The surface our binder covers belongs to Dromaiocalcin-1, a protein from the emu. It is a stretch of helix with a neighbouring strand and loops, and it offers a mix of charged and nonpolar side chains.

Here is the target sequence: LRPALQGVRASPCPKGWLDFRGNCYGYFRHELPWRKAQAWCRALRDGCHLASIHSAEEHRAIARFVSQCQRGEEEENVWIGLRQLVKLWAWSDGSKMRYSAWDDDEFTKGNYCAALEDSSGFLSWEDDSCGERNAFICKYAA

And here is our starting design, a helical minibinder of 93 residues: SEEEQEKIELLVEATEKAEDALDKIEESGNPEDVDKFAKKLFKAVLEILKGRISEEEQKELYKEIKKILREFKNISREEAFLKLQKLFKKAIN

Modelled complex:
Amino acid sequence: LRPALQGVRASPCPKGWLDFRGNCYGYFRHELPWRKAQAWCRALRDGCHLASIHSAEEHRAIARFVSQCQRGEEEENVWIGLRQLVKLWAWSDGSKMRYSAWDDDEFTKGNYCAALEDSSGFLSWEDDSCGERNAFICKYAA
Amino acid sequence: SEEEQEKIELLVEATEKAEDALDKIEESGNPEDVDKFAKKLFKAVLEILKGRISEEEQKELYKEIKKILREFKNISREEAFLKLQKLFKKAIN
């Protein structure tokens, strides 16, 4: 009988990125307005966007990852890829919105974007002016 | 390298302007406004790339931006974006 194969499989994701269920997620500490953060993600590689979140499992993985990345620094909200477009919230990667985790449901009119809320351990979303400067998380399919 | 970092920053700025132009076209809903937004995008990108492209390259850049944004009604937003980004990468290099 052959011995069982043992191997360390390298993640297809860059070092320091989260590898979760076929996607790579990168946290970026430098604070940017939402659109510039989105453009940063788009410039890193094809198919990369500010992260969309489609399940509680994905959300928890991202929240844990971001918490680990922010350790030892002033806590900041973290942009995700959701913003208002023509009065509707939409993911910047074009995916359908199937999951939400807003901390409340009151939205003011204007140019609003969504961030992971640091005070919730990044487990809920808060709307914020898109001109605010936040850290951000990029996502692409591995 | 410092040169690679500079090119990334230029691409990020140009990409931001492209996303804004695509948003504005979708928000307008008026296909007659497309050339207006193409001119605005071109001027913004030209300022970003000031000193990096020749007059001939500038004319070609504007022509291609117009072509892509005029096609936008017939292709997906992602497809239009990728065409714009490819164009900017070429101009930056």

Nothing here is measured in a lab: every structure and every outcome is computed. Each candidate makes one or more replacements in the best binder so far, which we call the reference, and is compared with it. Our first reference is the starting design, which the model cannot place on the target with confidence.

We begin with Lys39→Glu, Lys66→Leu and Phe81→Ser, and following these replacements, the complex shows impaired predicted binding. They sit on the binder's second, third and fourth helices, respectively. Neither version has a dependable pose, so we have no contacts to explain the loss.

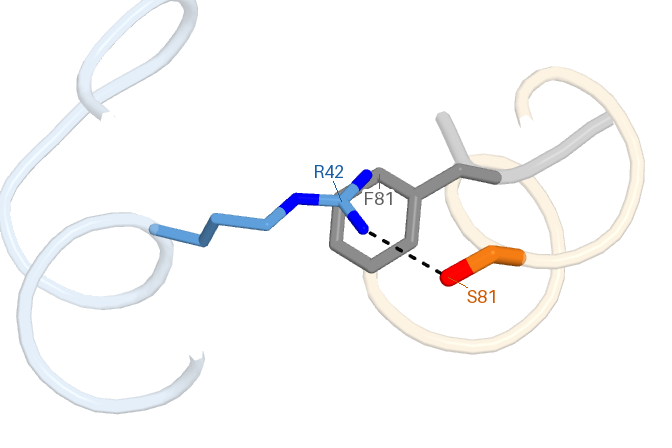
Phe81→Ser is shown with target Arg42, the old side chain in gray, the new one in orange and the target residue in blue. These views use one predicted model apiece and draw its polar contacts as dashes; a bond that most other predictions lack is treated as absent in the text.

Under Glu16→Asp and Glu19→Trp, modelled affinity for the target goes down. On the first helix, one acid gets shorter and another gives way to a bulky ring. The placement is still too uncertain to say what either touches.

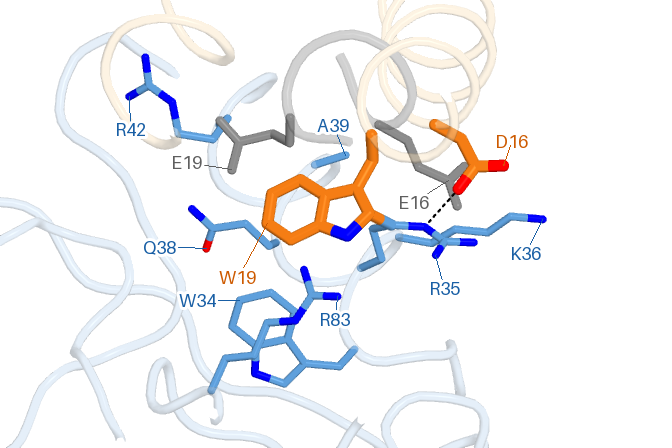
Glu19→Trp and Glu16→Asp appear with target residues including Arg35, Lys36, Gln38 and Arg42.

The model suggests that Leu11→Met with Phe81→Ala leaves affinity lower than before. The first helix gains a more flexible side chain and the fourth loses a ring, again with no reliable contacts to interpret. We keep the starting design.

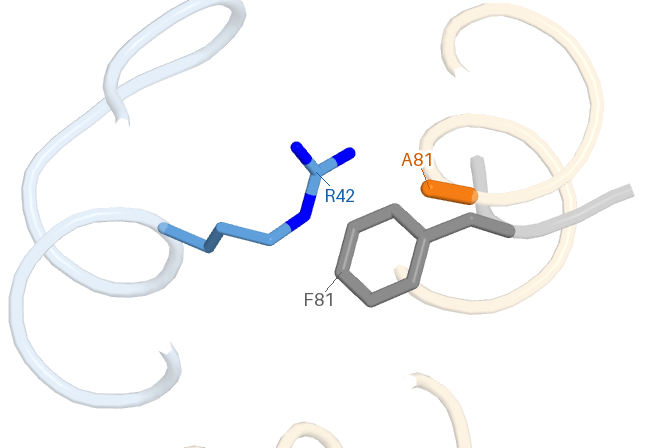
Phe81→Ala is drawn with target Arg42.

In silico, Asp20→Glu should raise affinity for the target. The binder now has a credible pose, in which Glu20, on the first helix, rests against target Arg35. The charge is the same, so the gain plausibly comes from the reach of one extra methylene group. This candidate becomes the reference.

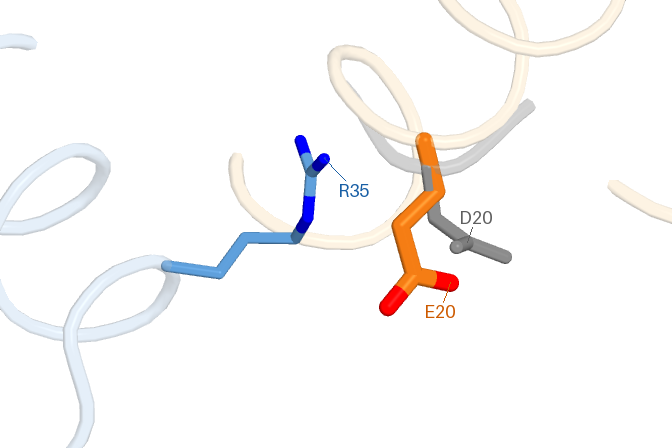
Asp20→Glu is shown with target Arg35.

Following Glu20→Tyr, the complex shows severely impaired binding in the prediction. Where glutamate lies along target Arg35, tyrosine brings a wide, uncharged ring, and the pose becomes uncertain. Since aspartate also does worse than glutamate, we can infer that this position favors length and negative charge together. Glu20 stays.

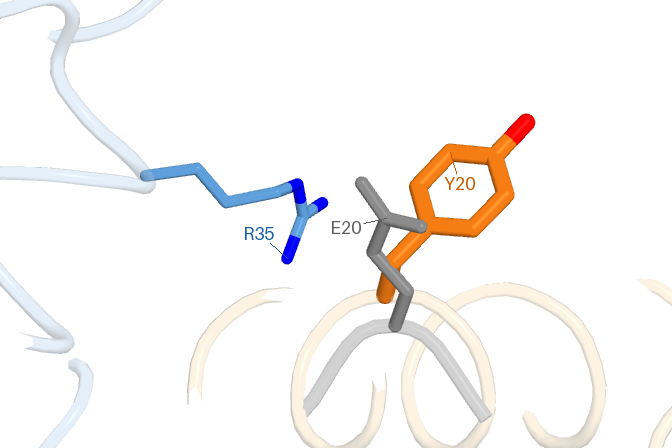
Glu20→Tyr appears with target Arg35.

Under Val12→Leu, Glu27→Trp and Phe81→Asp, predicted affinity holds about steady, although the binder sits differently. Position 12 leaves target Ala39 and Trp40 for target Leu85. Position 27 gives up target Leu85 and Val86 and finds no lasting partner. Position 81 trades packing against target Arg42 for a salt bridge with target Arg35. This other arrangement offers no clear advantage, so we keep the reference.

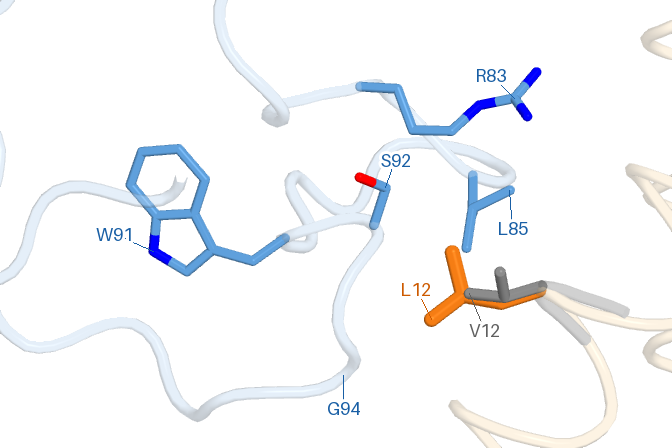
Val12→Leu is shown with target Arg83, Leu85 and Trp91, the old binder laid onto the new pose.

The model suggests that Phe81→Ser, on its own, leaves affinity far lower than before. In the reference, the ring lies against target Arg42; with serine, the binder has no convincing placement. At this stage, the interface seems to depend on that broad packing surface, and the phenylalanine is retained.

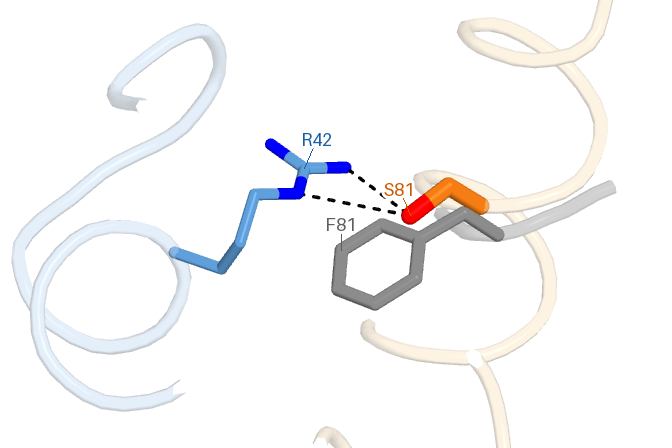
Phe81→Ser is drawn with target Arg42.

In silico, Glu13→Gln, Asp23→Tyr and Glu27→Leu should lower affinity sharply. In the reference, Glu13 only grazes target Lys36, and Glu27 rests on target Leu85 and Val86. Asp23 does more, forming salt bridges with target Arg35 and Arg83 while also touching target Leu85. Without these acids, the pose is no longer reliable. The lost bridges are the natural suspect, but this candidate cannot separate the causes.

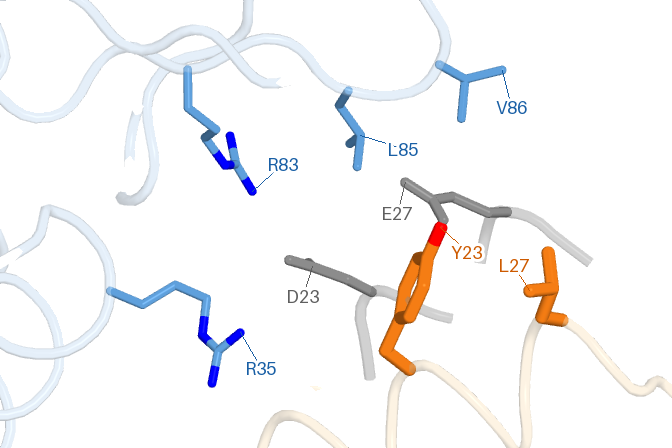
Asp23→Tyr and Glu27→Leu appear with target Arg35, Arg83, Leu85 and Val86.

Following Val12→Ile, Glu16→Asp and Phe81→Leu, the complex shows greatly impaired predicted binding, and no trustworthy pose. In the reference, Val12 fits against target Ala39 and Trp40, Glu16 lies along target Arg35 and forms a salt bridge with target Lys36, and Phe81 covers target Arg42. Each replacement keeps its chemical class, which suggests that exact shape or reach matters for at least one of them.

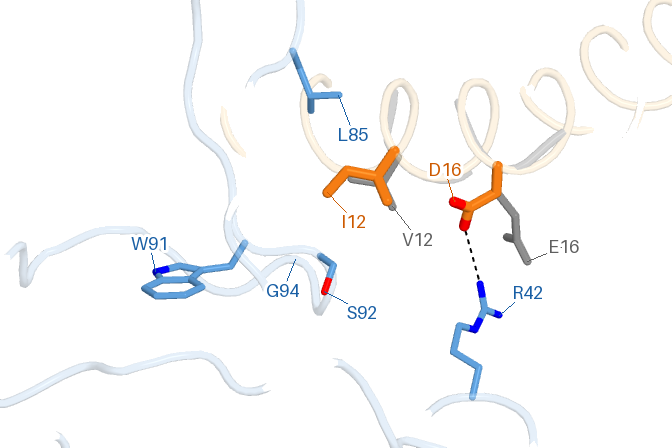
Val12→Ile and Glu16→Asp are shown with target Arg42, Leu85 and Trp91, the old binder overlaid on the new pose.

Under Val12→Trp, Glu19→Leu and Arg77→Asp, computed affinity goes down steeply, and the placement becomes doubtful. Binder Arg77 sits near target Arg83, so reversing its charge could relieve a repulsion. But leucine cannot reproduce Glu19's hydrogen bond to target Gln38 or its salt bridge with target Arg42, and tryptophan may crowd target Ala39 and Trp40. Any benefit at position 77 is hidden.

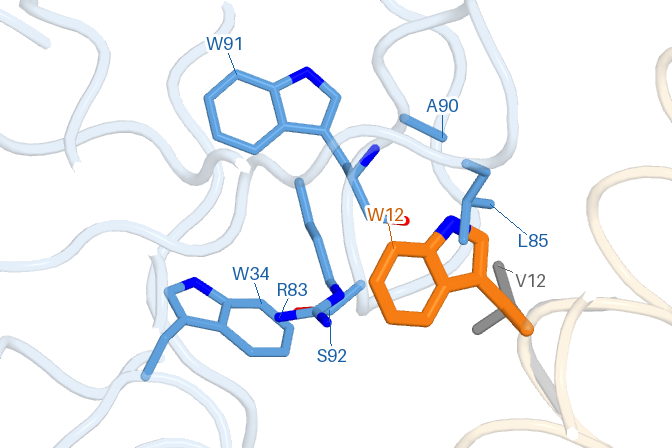
Val12→Trp is drawn with target Trp34, Arg83, Leu85 and Trp91, the old binder laid onto the new pose.

The model suggests that Asp23→Ser with Glu78→Tyr leaves affinity much lower than before. Asp23 pairs with target Arg35 and Arg83, while Glu78, on the fourth helix, pairs with target Arg42 and hydrogen-bonds to target His49. Both replacements remove a charge facing arginine, which may be why no clear pose survives. Our reference still carries only Asp20→Glu.

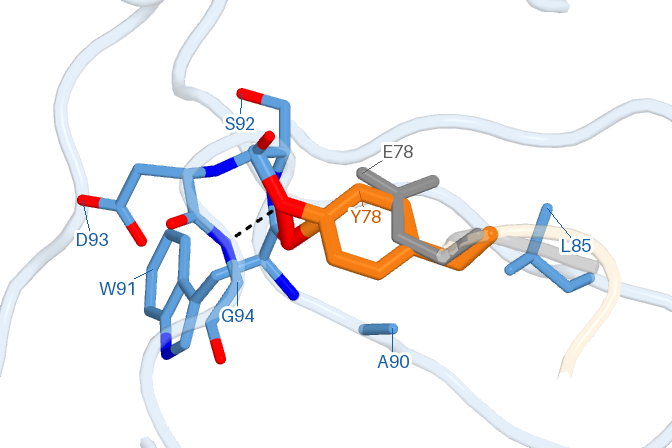
Glu78→Tyr appears with target Leu85, Trp91 and Asp93, the old binder superimposed on the new pose.

In silico, Thr15→Ile, Lys89→Arg and Lys90→Glu should raise affinity by a large margin. Ile15, on the first helix, keeps threonine's contacts with target Ala39 and Arg42 and extends to target Ala43, although binder Leu11 loses its contact there. Arg89 newly brushes the same alanine, and position 90 has no regular partner before or after. A fully nonpolar side chain suits those alanine methyl groups, making Ile15 the likeliest contributor, though it is not tested alone. All three replacements enter the reference.

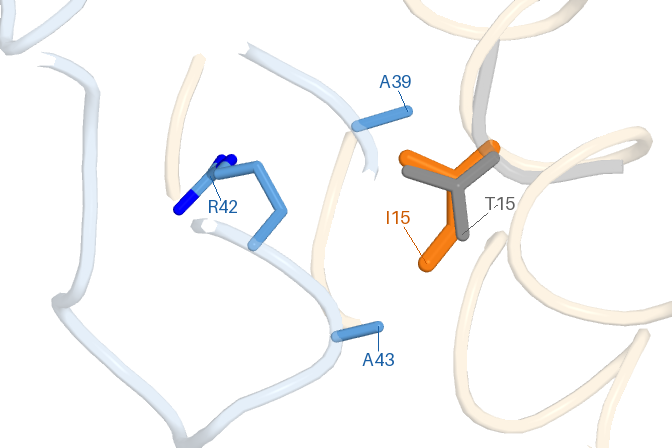
Thr15→Ile is shown with target Ala39, Arg42 and Ala43.

Following Arg77→Phe and Phe81→Ser, the complex shows essentially unchanged predicted binding. Phe77 removes the positive charge near target Arg83 and lightly touches that residue and target Ser92. Ser81 hydrogen-bonds to target Arg42 in place of the ring's packing, and binder Gln85 shifts from bonding to that arginine's backbone to packing against it. Notice that the serine that was so costly alone is now tolerated, perhaps because Ile15 supports the pose or Phe77 compensates. The reference stays as it is.

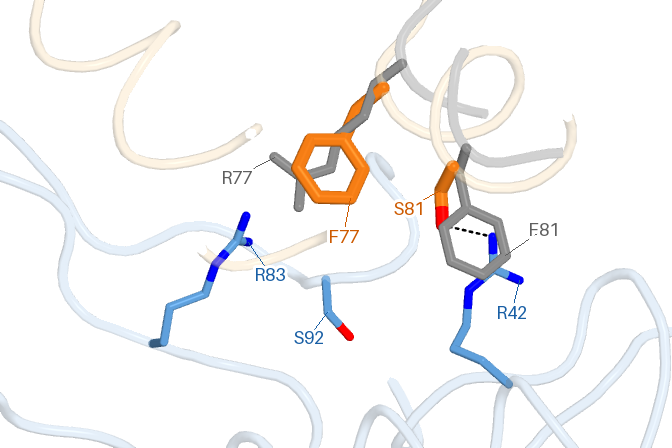
Arg77→Phe and Phe81→Ser appear with target Arg42, Arg83 and Ser92.

Under Val12→Met, expected affinity goes down a long way. Valine touches both Ala39 and Trp40 of the target, whereas methionine keeps only the tryptophan. This replacement comes alone, so we can assign the loss to it. Apparently a compact, branched side chain fits this part of the target helix better than a long, flexible one. We keep valine.

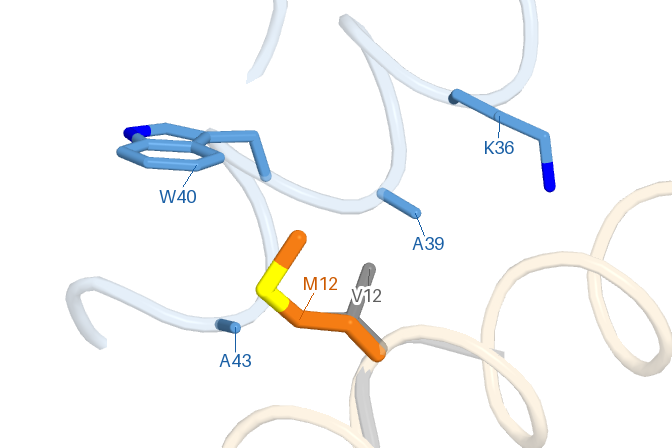
Val12→Met is drawn with target Lys36, Ala39, Trp40 and Ala43.

The model suggests that Glu19→Trp, Glu20→Trp and Glu78→Asp leave affinity far below that of the reference. There, Glu19 hydrogen-bonds to target Arg35 and Gln38 and forms a salt bridge with target Arg42; Glu20 leans on target Arg35; and Glu78 reaches target Arg42 and His49. Two large rings and a shortened acid probably cannot sustain that polar network, and the candidate cannot be placed with any assurance.

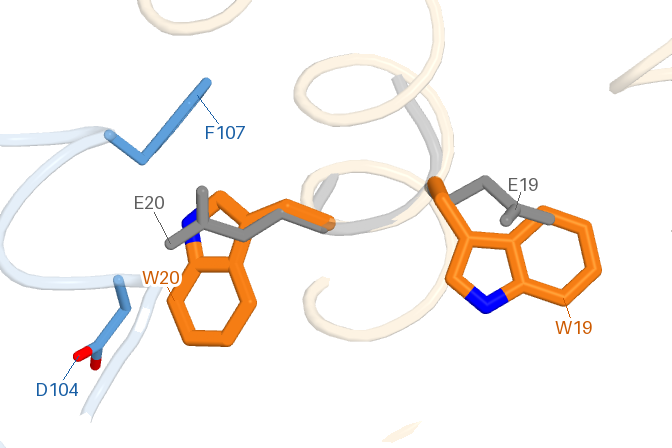
Glu19→Trp and Glu20→Trp are shown with target Asp104 and Phe107, the old binder laid onto the new pose.

In silico, Lys39→Glu, Leu49→Phe and Lys86→Arg should not appreciably alter affinity. None of these positions consistently meets the target, before or after. Elsewhere, binder Arg89 gains a salt bridge with target Asp46 and a hydrogen bond to the backbone of target Ala43. Against that, binder Glu19, Glu20 and Glu27 give up some contact, and binder Arg77 approaches the like charge of target Arg35. These shifts may cancel, and the candidate is set aside.

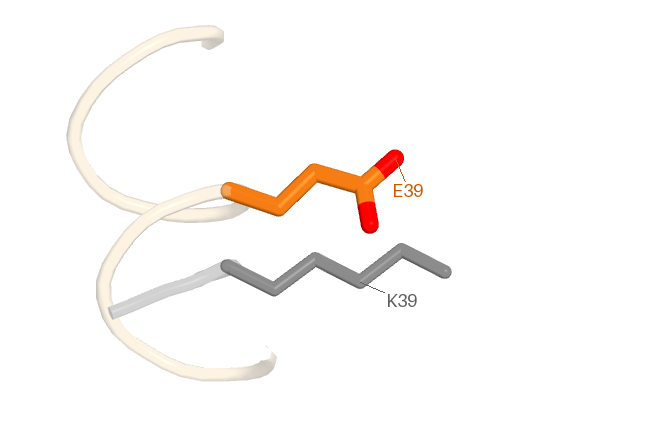
Lys39→Glu is shown with no target residue close enough to draw.

Following Glu26→Gln, Glu57→Gln and Arg77→Phe, the complex shows slightly improved binding in the model. Position 26 loses a faint contact with target Leu85, binder Asp23 also slips off that leucine, and position 57, on the third helix, has no stable partner either way. Phe77 only skims target Arg42 and Arg83, so relief of charge repulsion seems a likelier explanation than new packing, though we cannot isolate it. All three are carried forward.

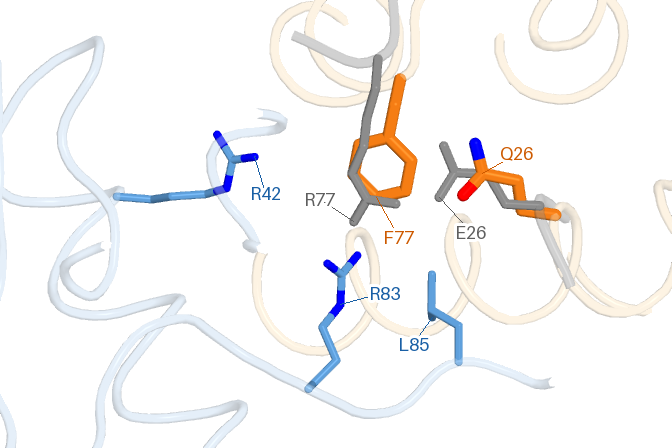
Arg77→Phe and Glu26→Gln appear with target Arg42, Arg83 and Leu85.

Under Lys39→Glu and Phe81→Ser, predicted affinity goes up a little. Ser81 again exchanges ring packing for a hydrogen bond to target Arg42. Binder Asp23 returns to target Leu85, and binder Glu19 gains a backbone hydrogen bond with target Arg35 while losing its packing against target Gln38. Position 39 makes no persistent contact, although a more negative binder may suit this arginine-rich site. The small gain belongs to the pair, and both join the reference.

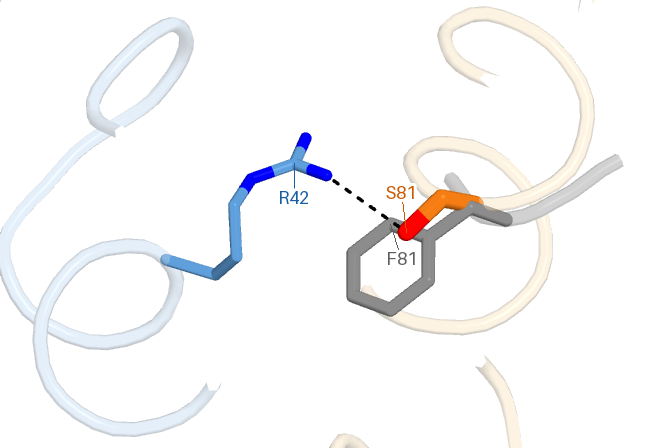
Phe81→Ser is shown with target Arg42.

The model suggests that Glu6→Ile with Arg89→Lys leaves affinity about where it was. Position 6, early in the first helix, has no settled target contact in either form. Arg89 hydrogen-bonds to the backbone of target Ala43, whereas lysine just grazes target Asp46, so that bond appears dispensable. Neither replacement is kept.

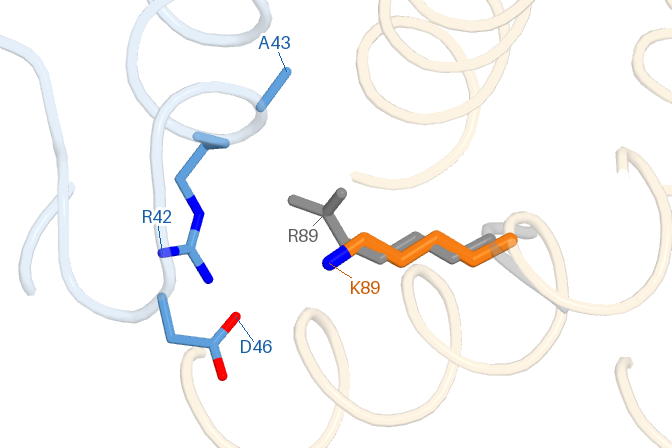
Arg89→Lys is drawn with target Arg42, Ala43 and Asp46.

The best design overall therefore carries Thr15→Ile, Asp20→Glu, Glu26→Gln, Lys39→Glu, Glu57→Gln, Arg77→Phe, Phe81→Ser, Lys89→Arg and Lys90→Glu. It is predicted to bind far better than the starting design, with moderate confidence in the modelled interface.

Here is its sequence: SEEEQEKIELLVEAIEKAEEALDKIQESGNPEDVDKFAEKLFKAVLEILKGRISEEQQKELYKEIKKILREFKNISFEEASLKLQKLFREAIN

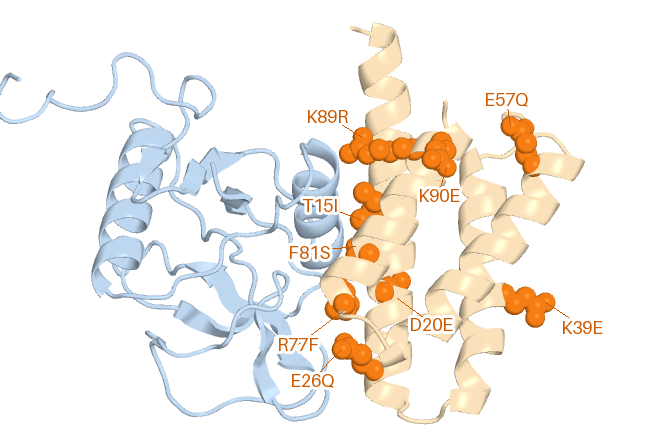
The whole final complex has the target in pale blue and the binder in pale orange, with side chains that differ from the start as orange spheres.

So what does this target want from a binder? The predictions favor acidic side chains beside a closely fitted nonpolar patch, presented by the binder's first and fourth helices. In that patch, binder Leu11, Val12 and Ile15 cover target Ala39, Trp40 and Ala43. Compact valine is favored at 12, and isoleucine at 15 is part of the largest predicted gain.

Among the binder's acids, Glu16 pairs with target Lys36, Glu19 and Glu78 with target Arg42, and Asp23 with target Arg35 and Arg83, while Glu27 rests on target Leu85 and Val86. The evidence for these comes from grouped replacements. It is more direct at position 20, against target Arg35, where glutamate outperforms both aspartate and tyrosine.

On the fourth helix, the predictions lean toward an uncharged residue at 77 and accept arginine or lysine at 89. Position 81 depends on its setting: the early design needs the ring against target Arg42, while the later ones accommodate a hydrogen-bonding serine. What the predictions advise against is lengthening the side chain at 12 in this pose, shortening the interface glutamates, or trading the acids that face the target's arginines for neutral or bulky groups.